# Sequence edits in a minibinder against a bacterial hydrogenase maturation protease

The target is a bacterial hydrogenase maturation protease.

Target sequence: MKKSIVCIGSIWITEDMAGLQVYKRLQDTEHPRTVEVFFGGLSGLNLLPFLEQGGRVVFVDNVKGFAAPGRVVVLDQSQVIASRELRHYGHGAGLPFLLTVLPEVCTGTMPREIFLVGIEEKFTSESVQEAACLSLQIAENGRCCHGKEL

Starting binder, 72 residues: GPEILPEVIPGPEKVTVKVFLFDKKENKWILKQLDIPLDPNISDEENDEMVMRKMKKWVIKVVQKWKAKMAQ

Folding the sequences together gives this model.
Amino acid sequence: MKKSIVCIGSIWITEDMAGLQVYKRLQDTEHPRTVEVFFGGLSGLNLLPFLEQGGRVVFVDNVKGFAAPGRVVVLDQSQVIASRELRHYGHGAGLPFLLTVLPEVCTGTMPREIFLVGIEEKFTSESVQEAACLSLQIAENGRCCHGKEL
Amino acid sequence: GPEILPEVIPGPEKVTVKVFLFDKKENKWILKQLDIPLDPNISDEENDEMVMRKMKKWVIKVVQKWKAKMAQ
């Protein structure tokens, strides 16, 4: 089963740099060779190829409105689709929109699992490290629900 | 596979959706565009839902037709 991490962000826009920072941290850290790590650039339909090769895909990005600033959150596919960002038409065809249309536009193998590891608003060295660790854990093993609800 | 670059441009009277498609056989970009007029007689939330619905339908058709064309 293919296991990939796709970091989302811009090298040109400071406020979109959480994904880039996590990508850099993952490149500097020894990690399982069974997990491929990519920098996917900006969030949008350009990410479609990452979603056409089956397996498990973990996106990493900035998020807003899920937790206190500086926190790291984990969202599954349905939670990403339900996010309010899709409803603000100044924010267009981002990841939530792509996941919404994915069943209709996918011409390869749909992933079995899709997750987003989000850093709420501003990143710190600690949140980047936490997001890097979580993305690796989830990419390798999926989201563990062992005996814990909520 | 094809390179697809979406852009959404909000405005006071309409939302413009652009999809740029790279034709590797002709080595050129092709632009597809949809203008979605806003309804001044409904709420902003109702307009948002209408725009999302229309954009979703249109983007699906554009991407499906493009992929079918490029598979030939």
């Amino acid at each position: 089963m293919k296991k990939s991490i796709v970091c989302i962000g811009s090298i040109w826009i400071t406020e979109d740099m959480a994904g880039l920072q996590v990508y850099k941290r993952l490149q500097d850290t020894e990690h399982p060779r069974t997990v491929e790590v990519f920098f996917g650039g900006l969030s949008g339909l350009n990410l479609l190829p990452f979603l056409e090769q089956g397996g498990r895909v973990v996106f990493v990005d900035n998020v807003k409105g899920f937790a206190a600033p500086g926190r790291v959150v984990v969202l599954d596919q349905s939670q990403v689709i339900a996010s309010r960002e899709l409803r603000h038409y100044g924010h267009g065809a981002g990841l939530p929109f792509l996941l919404t249309v994915l069943p209709e536009v996918c011409t390869g193998t749909m992933p079995r699992e899709i997750f987003l590891v989000g850093i709420e608003e501003k990143f710190t060295s600690e949140s980047v490290q936490e997001a890097a660790c979580l993305s690796l854990q989830i990419a390798e093993n999926g989201r563990c629900c062992h005996g814990k609800e909520l | 596979g094809p390179e697809i670059l979406p852009e959404v441009i909000p405005g006071p009277e309409k939302v413009t959706v652009k999809v740029f498609l790279f034709d590797k056989k002709e080595n050129k970009w092709i632009l597809k565009q949809l203008d979605i007029p806003l309804d001044p007689n409904i709420s902003d939330e109702e307009n948002d839902e209408m725009v999302m619905r229309k954009m979703k339908k249109w983007v699906i058709k554009v991407v499906q037709k493009w992929k079918a064309k490029m598979a030939q």

All structures and binding effects described here, however plausible, are computed predictions rather than measurements.

1. E49Q changes a residue in the binder's helix that has no steady contact with the target. The mutant's predicted binding parallels that of the reference, meaning the best design so far, here the starting binder. Q49 makes no steady contact either, and binder D48 loses its hydrogen bond to target Y89. The charge at position 49 appears to matter little while the side chain is unengaged. The edit is not kept.

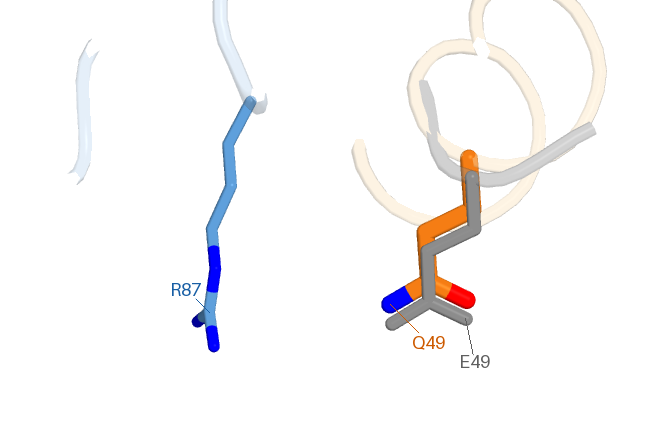
E49Q near target R87, with the old side chain in gray, the new one in orange and target residues in blue. Only one of the repeated predictions is pictured each time, with dashes for its possible hydrogen bonds; only those that persist from model to model count as bonds in the text.

2. K56V replaces a helix lysine that packs against target T100. The edit is predicted to make the binder hold the target more tightly. V56 touches target F97 and V101 as well as T100, and a compact nonpolar side chain probably suits this largely hydrophobic helical face better than a long, charged one. Elsewhere, binder E49 gains a salt bridge to target R84 and binder M55 reaches target A93, while the contacts of binder V15 with target Y89 and binder M52 with target L86 lapse. This mutant becomes the reference.

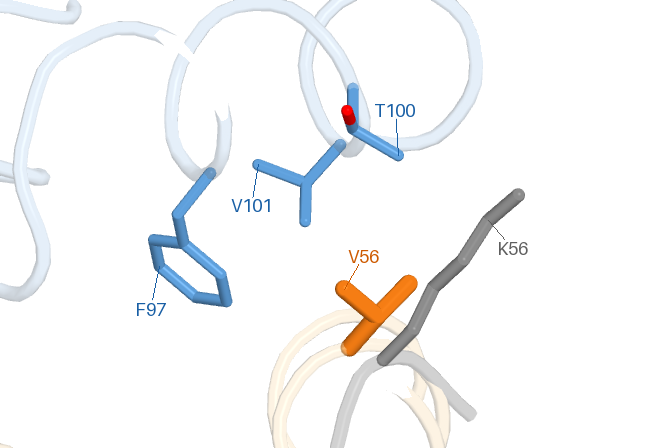
K56V with target F97, T100 and V101.

3. E49D/I60L alters two helix residues: E49, which now forms salt bridges with target R84 and R87, and I60, which lies against target V101, E104 and V105. The prediction is a probable gain in affinity. The shorter D49 keeps both salt bridges, and L60 keeps V101 and E104 but not V105. The pose shifts, bringing binder P2 onto target L48, P49 and E52 and taking binder I4 and P6 off target L45. Neither edit can be credited separately, and both are carried into the new reference.

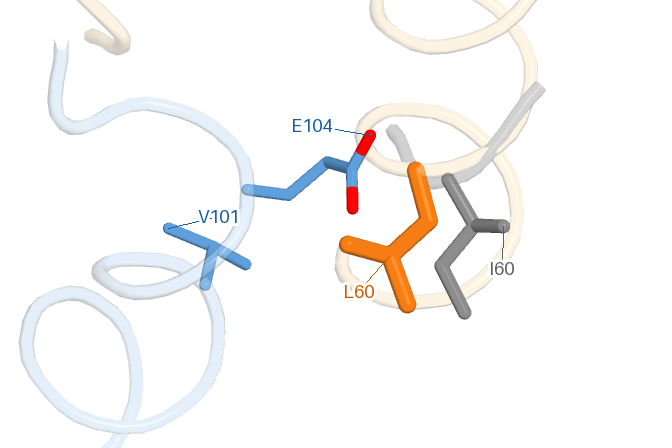
I60L with target V101 and E104, the old binder overlaid on the new pose.

4. V56R/M70Q changes the helix valine that rests on target F97, T100 and V101, together with a helix methionine that has no steady target contact. With these edits in the binder, predicted affinity falls sharply. The mutant has no reliable bound arrangement from which to read contacts. A large, charged arginine on the hydrophobic face is the likelier cause, although the two edits are not separated. Both are dropped.

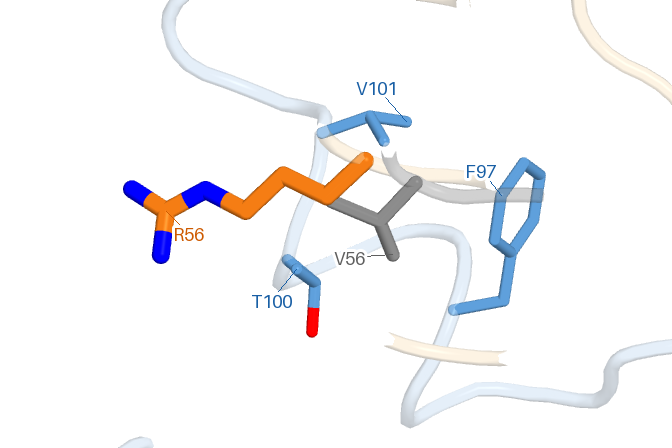
V56R with target F97, T100 and V101.

5. P6M/V56R replaces a proline in the binder's first strand, which touches target F97, and the valine covering target F97, T100 and V101. The pair renders the binder much less potent in predicted binding. M6 lies against target L98, V101 and V105, while R56 retains only T100, as the original lysine did. Binder D48 gains a salt bridge to target R84, but binder P2 leaves target L48 and E52, and binder E3 loses a backbone hydrogen bond to target T107. Poorer packing at position 56 and a disturbed N-terminus may both contribute. The reference stands.

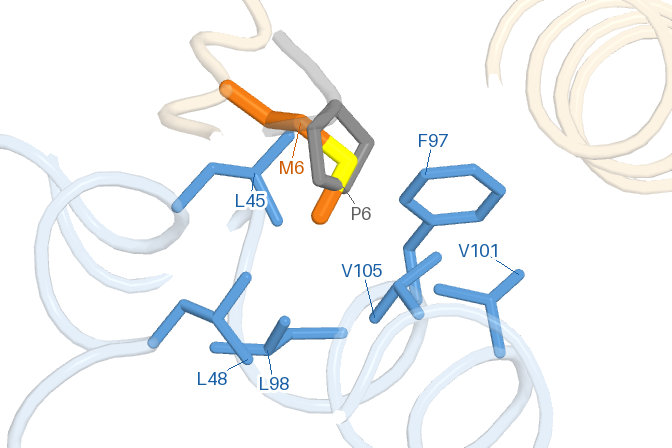
P6M with target L45, L48, F97, L98, V101 and V105.

6. P6M/V63I pairs the same strand edit, at the proline touching target F97, with a change to a helix valine next to target E104. Compared with the reference, it produces far looser computed binding. In a shifted pose, M6 contacts target L45, A93 and F97, and I63 contacts target L45 and V105. Binder I4 regains target L45, but binder P2 and E3 lose the same contacts as in mutant 5. The added hydrophobic packing looks favorable and does not explain the loss. Neither edit is kept.

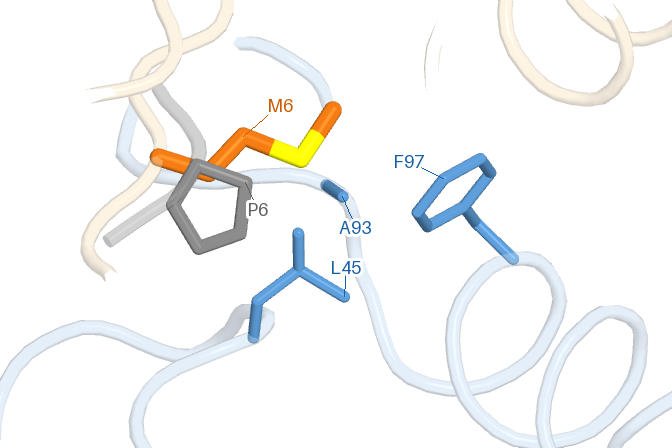
P6M with target L45, A93 and F97, the old binder overlaid on the new pose.

7. P6M alone replaces the strand proline that sits against target F97. The mutant's predicted binding underperforms the reference by a wide margin. M6 touches target L45 and F97, and the pose moves: binder V8 gains a backbone hydrogen bond with target G90, while binder P2 comes away from target L48, P49 and E52. In this background the methionine is costly by itself, perhaps because it displaces the strand. The losses in mutants 5 and 6 therefore need not come from their other edits. The reference is unchanged.

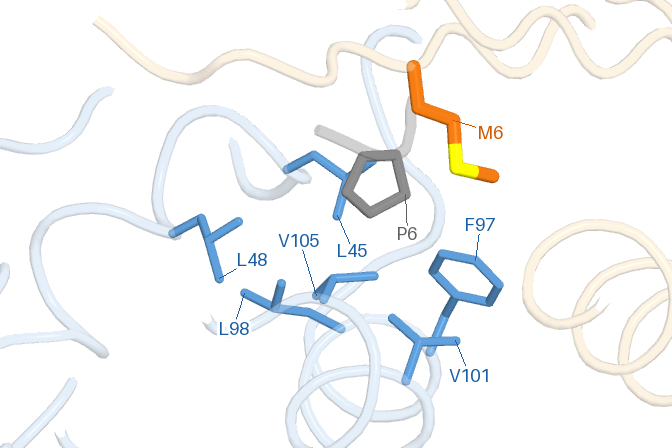
P6M with target L45, L48, F97, L98, V101 and V105.

8. L5Y/V56R changes a strand leucine lying on target L45 and L48, and the helix valine on target F97, T100 and V101. The binder is predicted to hold the target far less tightly. No dependable bound structure emerges. Arginine at position 56 is again suspect, which leaves the effect of the bulkier tyrosine unknown. Both edits are discarded.

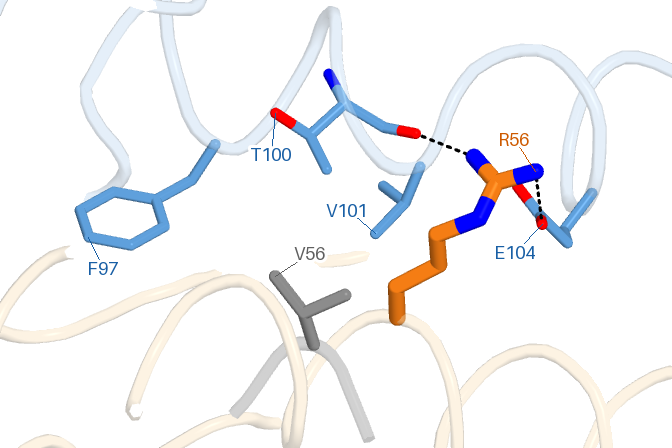
V56R with target F97, T100, V101 and E104.

9. V56R/V63I changes two helix valines, the first against target F97, T100 and V101 and the second against target E104. The computed result is a probable large loss in affinity. The mutant's placement on the target is again uncertain. V56R is never tested alone, but its poor showing with four different partners, together with the gain from K56V, suggests that this site disfavors long, positively charged side chains. The reference is retained.

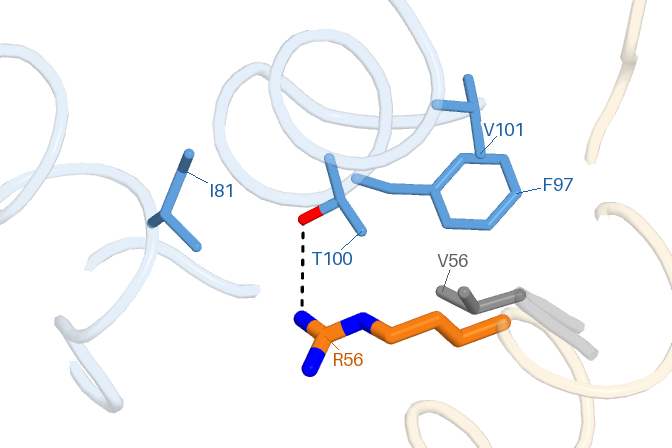
V56R with target I81, F97, T100 and V101.

10. M52D/Q64R replaces a helix methionine that packs against target P96 and F97, and a helix glutamine that touches target E104. When these edits enter the binder, predicted affinity drops steeply. Both new residues form salt bridges, D52 with target R87 and R64 with target E104. However, position 52 no longer covers P96 or F97, binder V56 loses target V101, and binder E3 loses its hydrogen bond to target T107. Exposed salt bridges probably repay little of the lost hydrophobic burial, though the edits are not isolated. Neither is carried forward.

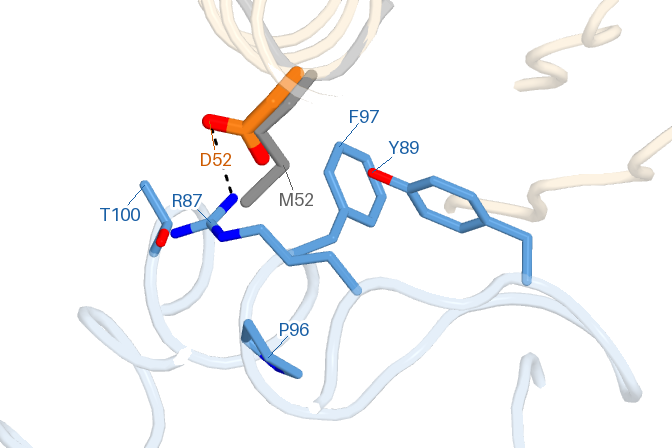
M52D with target R87, Y89, P96, F97 and T100.

11. I4Y/M55L changes a strand isoleucine in contact with target V105 and T107, and a helix methionine in contact with target Y89 and F97. The edits render the binder far weaker in modelled binding. The complex cannot be placed with confidence, so contacts offer no explanation. Tyrosine adds bulk and leucine is less pliable than methionine, and either could spoil the fit. Both are dropped.

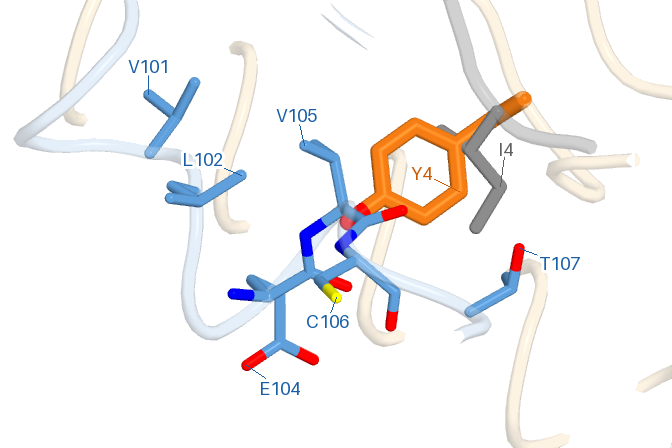
I4Y with target V101, L102 and E104 through T107, the mutant overlaid on the earlier design's pose.

12. P6M/L60I replaces the strand proline on target F97 and restores isoleucine at helix position 60, where leucine touches target V101 and E104. Against the reference, the pair produces tighter predicted binding. M6 contacts target L45 and F97, and I60 keeps V101 and E104. The pose shifts so that binder I4 lies on target L45 and binder P2 and L5 on target N46, with P2 leaving target L48, P49 and E52.

This mutant differs from mutant 7 only at position 60, so M6 is predicted to fare much better with isoleucine there than with leucine. The β-branched side chain may seat the helix in a way that accommodates the repositioned strand, but the direct contacts of the two edited residues do not explain the difference. Both edits enter the new reference.

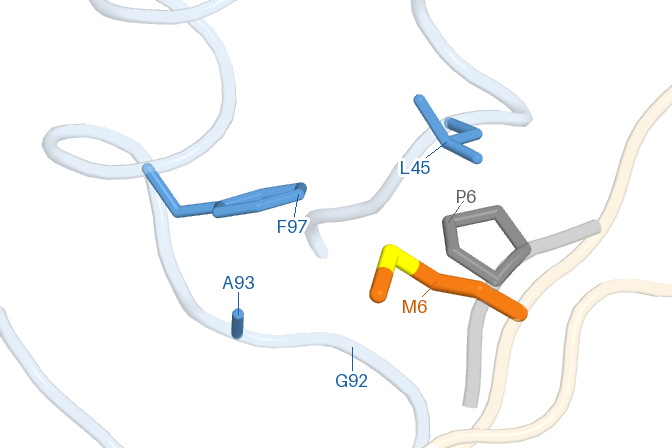
P6M with target L45, G92, A93 and F97, the old binder overlaid on the new pose.

13. I4A/M6R changes two strand residues. I4 packs against target L45 and shares a backbone hydrogen bond with target N46, and M6 touches target L45 and F97. The mutant's predicted binding falls far short of the reference. A4 keeps both interactions and R6 contacts target L45, A93 and F97, but binder V8 loses its backbone hydrogen bond with target G90. Alanine buries less surface and arginine brings charge into a nonpolar site, so either may be responsible. Neither is kept.

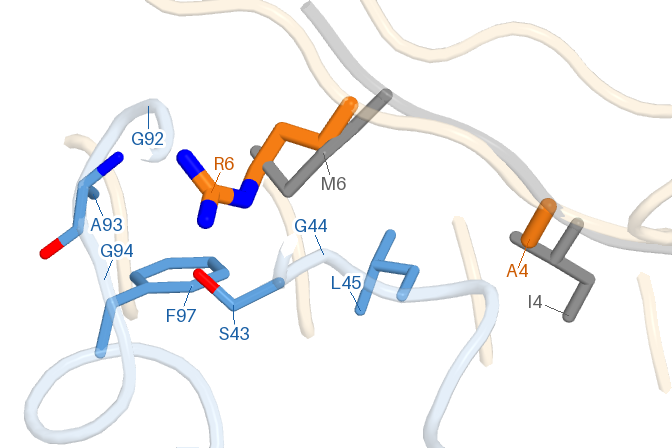
I4A/M6R with target S43 through L45, G92 through G94, and F97.

14. D49A removes the helix carboxylate that bridges target R84 and R87. The edit is predicted to make the binder grip the target less tightly. A49 has no steady target contact, and the binder's strand also loosens, with V8 losing its hydrogen bond to target G90 and P10 leaving target Y89. The acid probably anchors this end of the interface. Removing the charge in mutant 1 presumably cost little because those salt bridges had not yet formed. D49 stays.

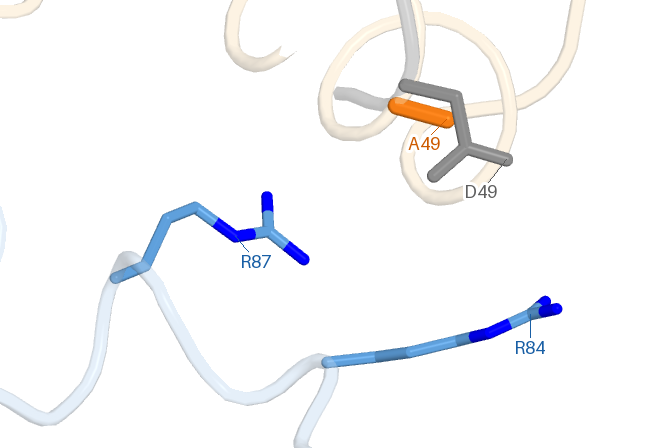
D49A with target R84 and R87.

15. P10E/K67R changes a strand proline resting on target Y89 and a lysine late in the helix. K67 forms a salt bridge with target E52, hydrogen bonds to target T107 and the backbone of target V105, and packs against T107. The prediction is probably no real difference in affinity. E10 still touches Y89, and R67 retains everything except the hydrogen bond to T107. Largely preserved contacts fit this result, although offsetting effects cannot be excluded. The reference is unchanged.

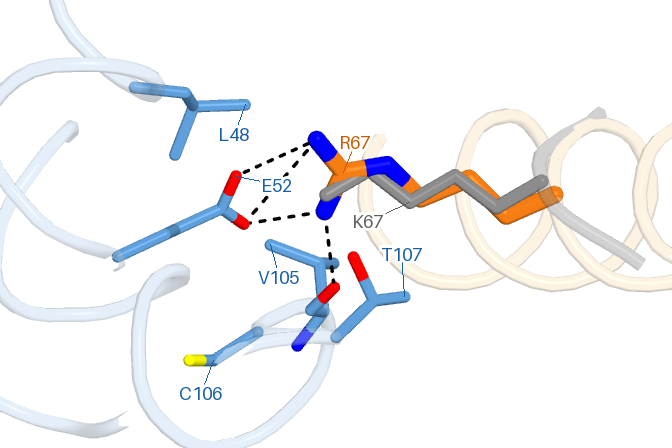
K67R with target L48, E52, V105, C106 and T107.

16. D49Y/V51T replaces the helix aspartate paired with target R84 and R87, and a helix valine that only grazes target Y89. With both edits in place, predicted affinity falls. Y49 merely brushes R84, and T51 stays marginal at Y89. Binder E45 also loses its salt bridge to R84, and binder V19 leaves target L45. Given mutant 14, the missing charge at position 49 is the likely cause, though V51T may contribute. Both edits are discarded.

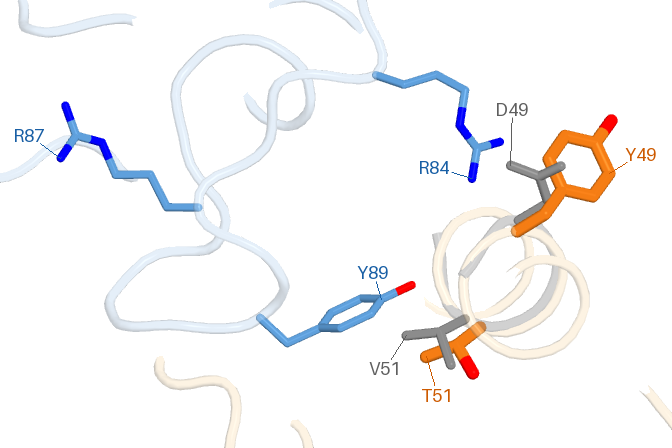
D49Y/V51T with target R84, R87 and Y89.

17. M52Y replaces the helix methionine that lies against target R87 and F97. The edit leaves the binder neither more nor less potent in predicted binding. Y52 keeps both contacts and adds hydrogen bonds to the backbone of target P96 and F97, which may only repay the cost of removing water from its hydroxyl. Set beside M52D in mutant 10, this suggests that the position needs enough nonpolar bulk to reach F97. M52 is retained.

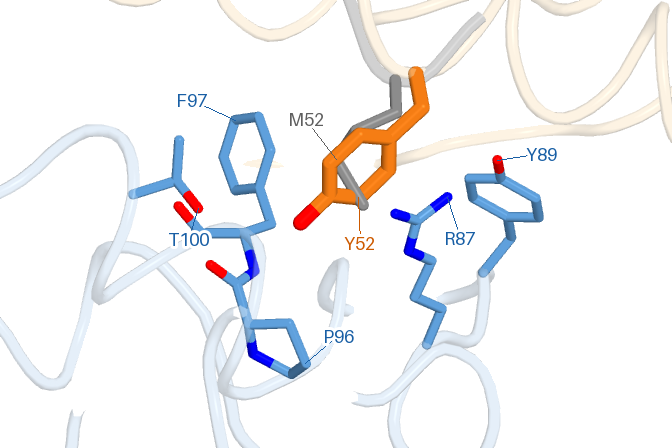
M52Y with target R87, Y89, P96, F97 and T100.

18. D49N/V59N changes the helix aspartate bridging target R84 and R87, and a helix valine packed against target L45 and F97. Relative to the reference, it produces much looser computed binding. No trustworthy bound pose is found. The loss exceeds that of D49A, which hints that a polar amide at the hydrophobic position 59 adds to the cost of neutralizing position 49. Neither edit is kept.

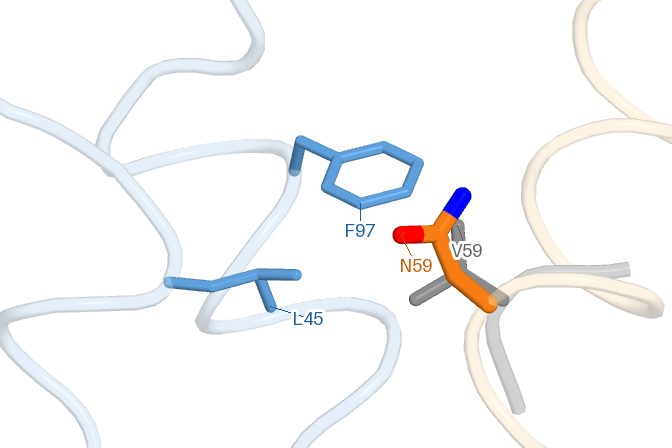
V59N with target L45 and F97.

19. I60Q replaces the helix isoleucine that contacts target V101 and E104. The mutant's predicted binding badly underperforms the reference. Q60 touches E104 but loses V101, and binder L5 comes off target N46. Both isoleucine and leucine reach V101, so nonpolar contact there appears important. The edit is dropped.

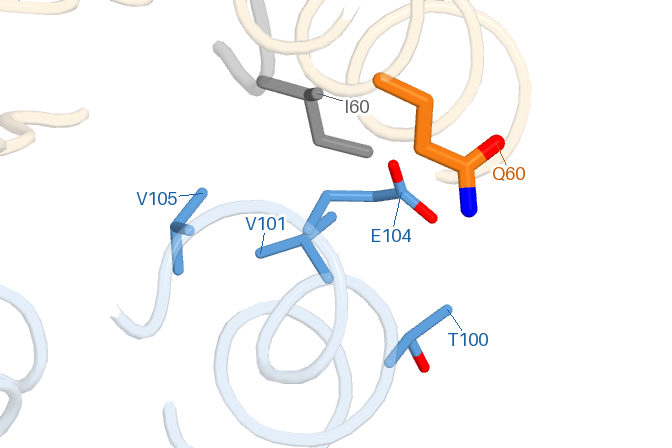
I60Q with target T100, V101, E104 and V105.

The best design overall is mutant 12, which carries P6M/E49D/K56V relative to the starting binder. It is predicted to bind far better than the start, with a confidently modelled interface.

Final binder sequence: GPEILMEVIPGPEKVTVKVFLFDKKENKWILKQLDIPLDPNISDEENDDMVMRKMVKWVIKVVQKWKAKMAQ

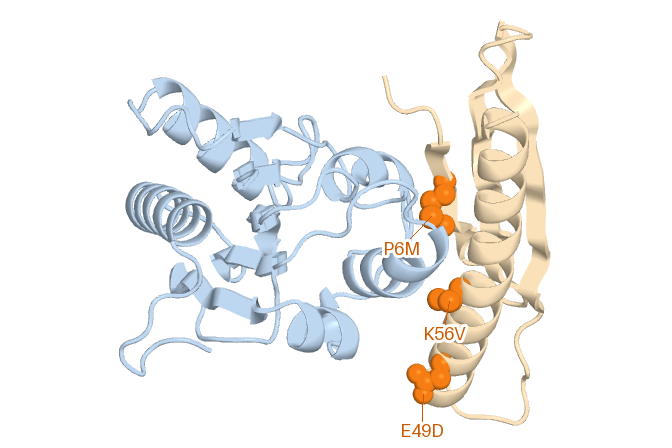
The final complex, with the target in pale blue, the binder in pale orange and side chains that differ from the start as orange spheres.

The predictions favor a binder that covers the target's hydrophobic surface at L45, F97, V101 and V105 with nonpolar side chains. On the binder's helix, M52, M55, V56, V59, I60 and V63 do this work. Position 56 does best with compact valine, position 60 needs a hydrophobic residue, and position 52 accepts methionine or tyrosine. On the first strand, I4 and M6 cover target L45, although M6 is favored only alongside I60, and the backbones of I4 and V8 hydrogen bond with target N46 and G90.

At the edges, the predictions favor complementary charge: an acid at binder position 49, supported by E45, facing target R84 and R87, and lysine or arginine at binder position 67 facing target E52. They argue against removing that acid once it is paired, and against glutamine at binder position 60. Less certainly, because these edits come only in pairs, they disfavor arginine at binder positions 6 and 56, aspartate at 52 and asparagine at 59. New salt bridges or hydrogen bonds bring no predicted gain by their mere presence, least of all when they replace hydrophobic packing.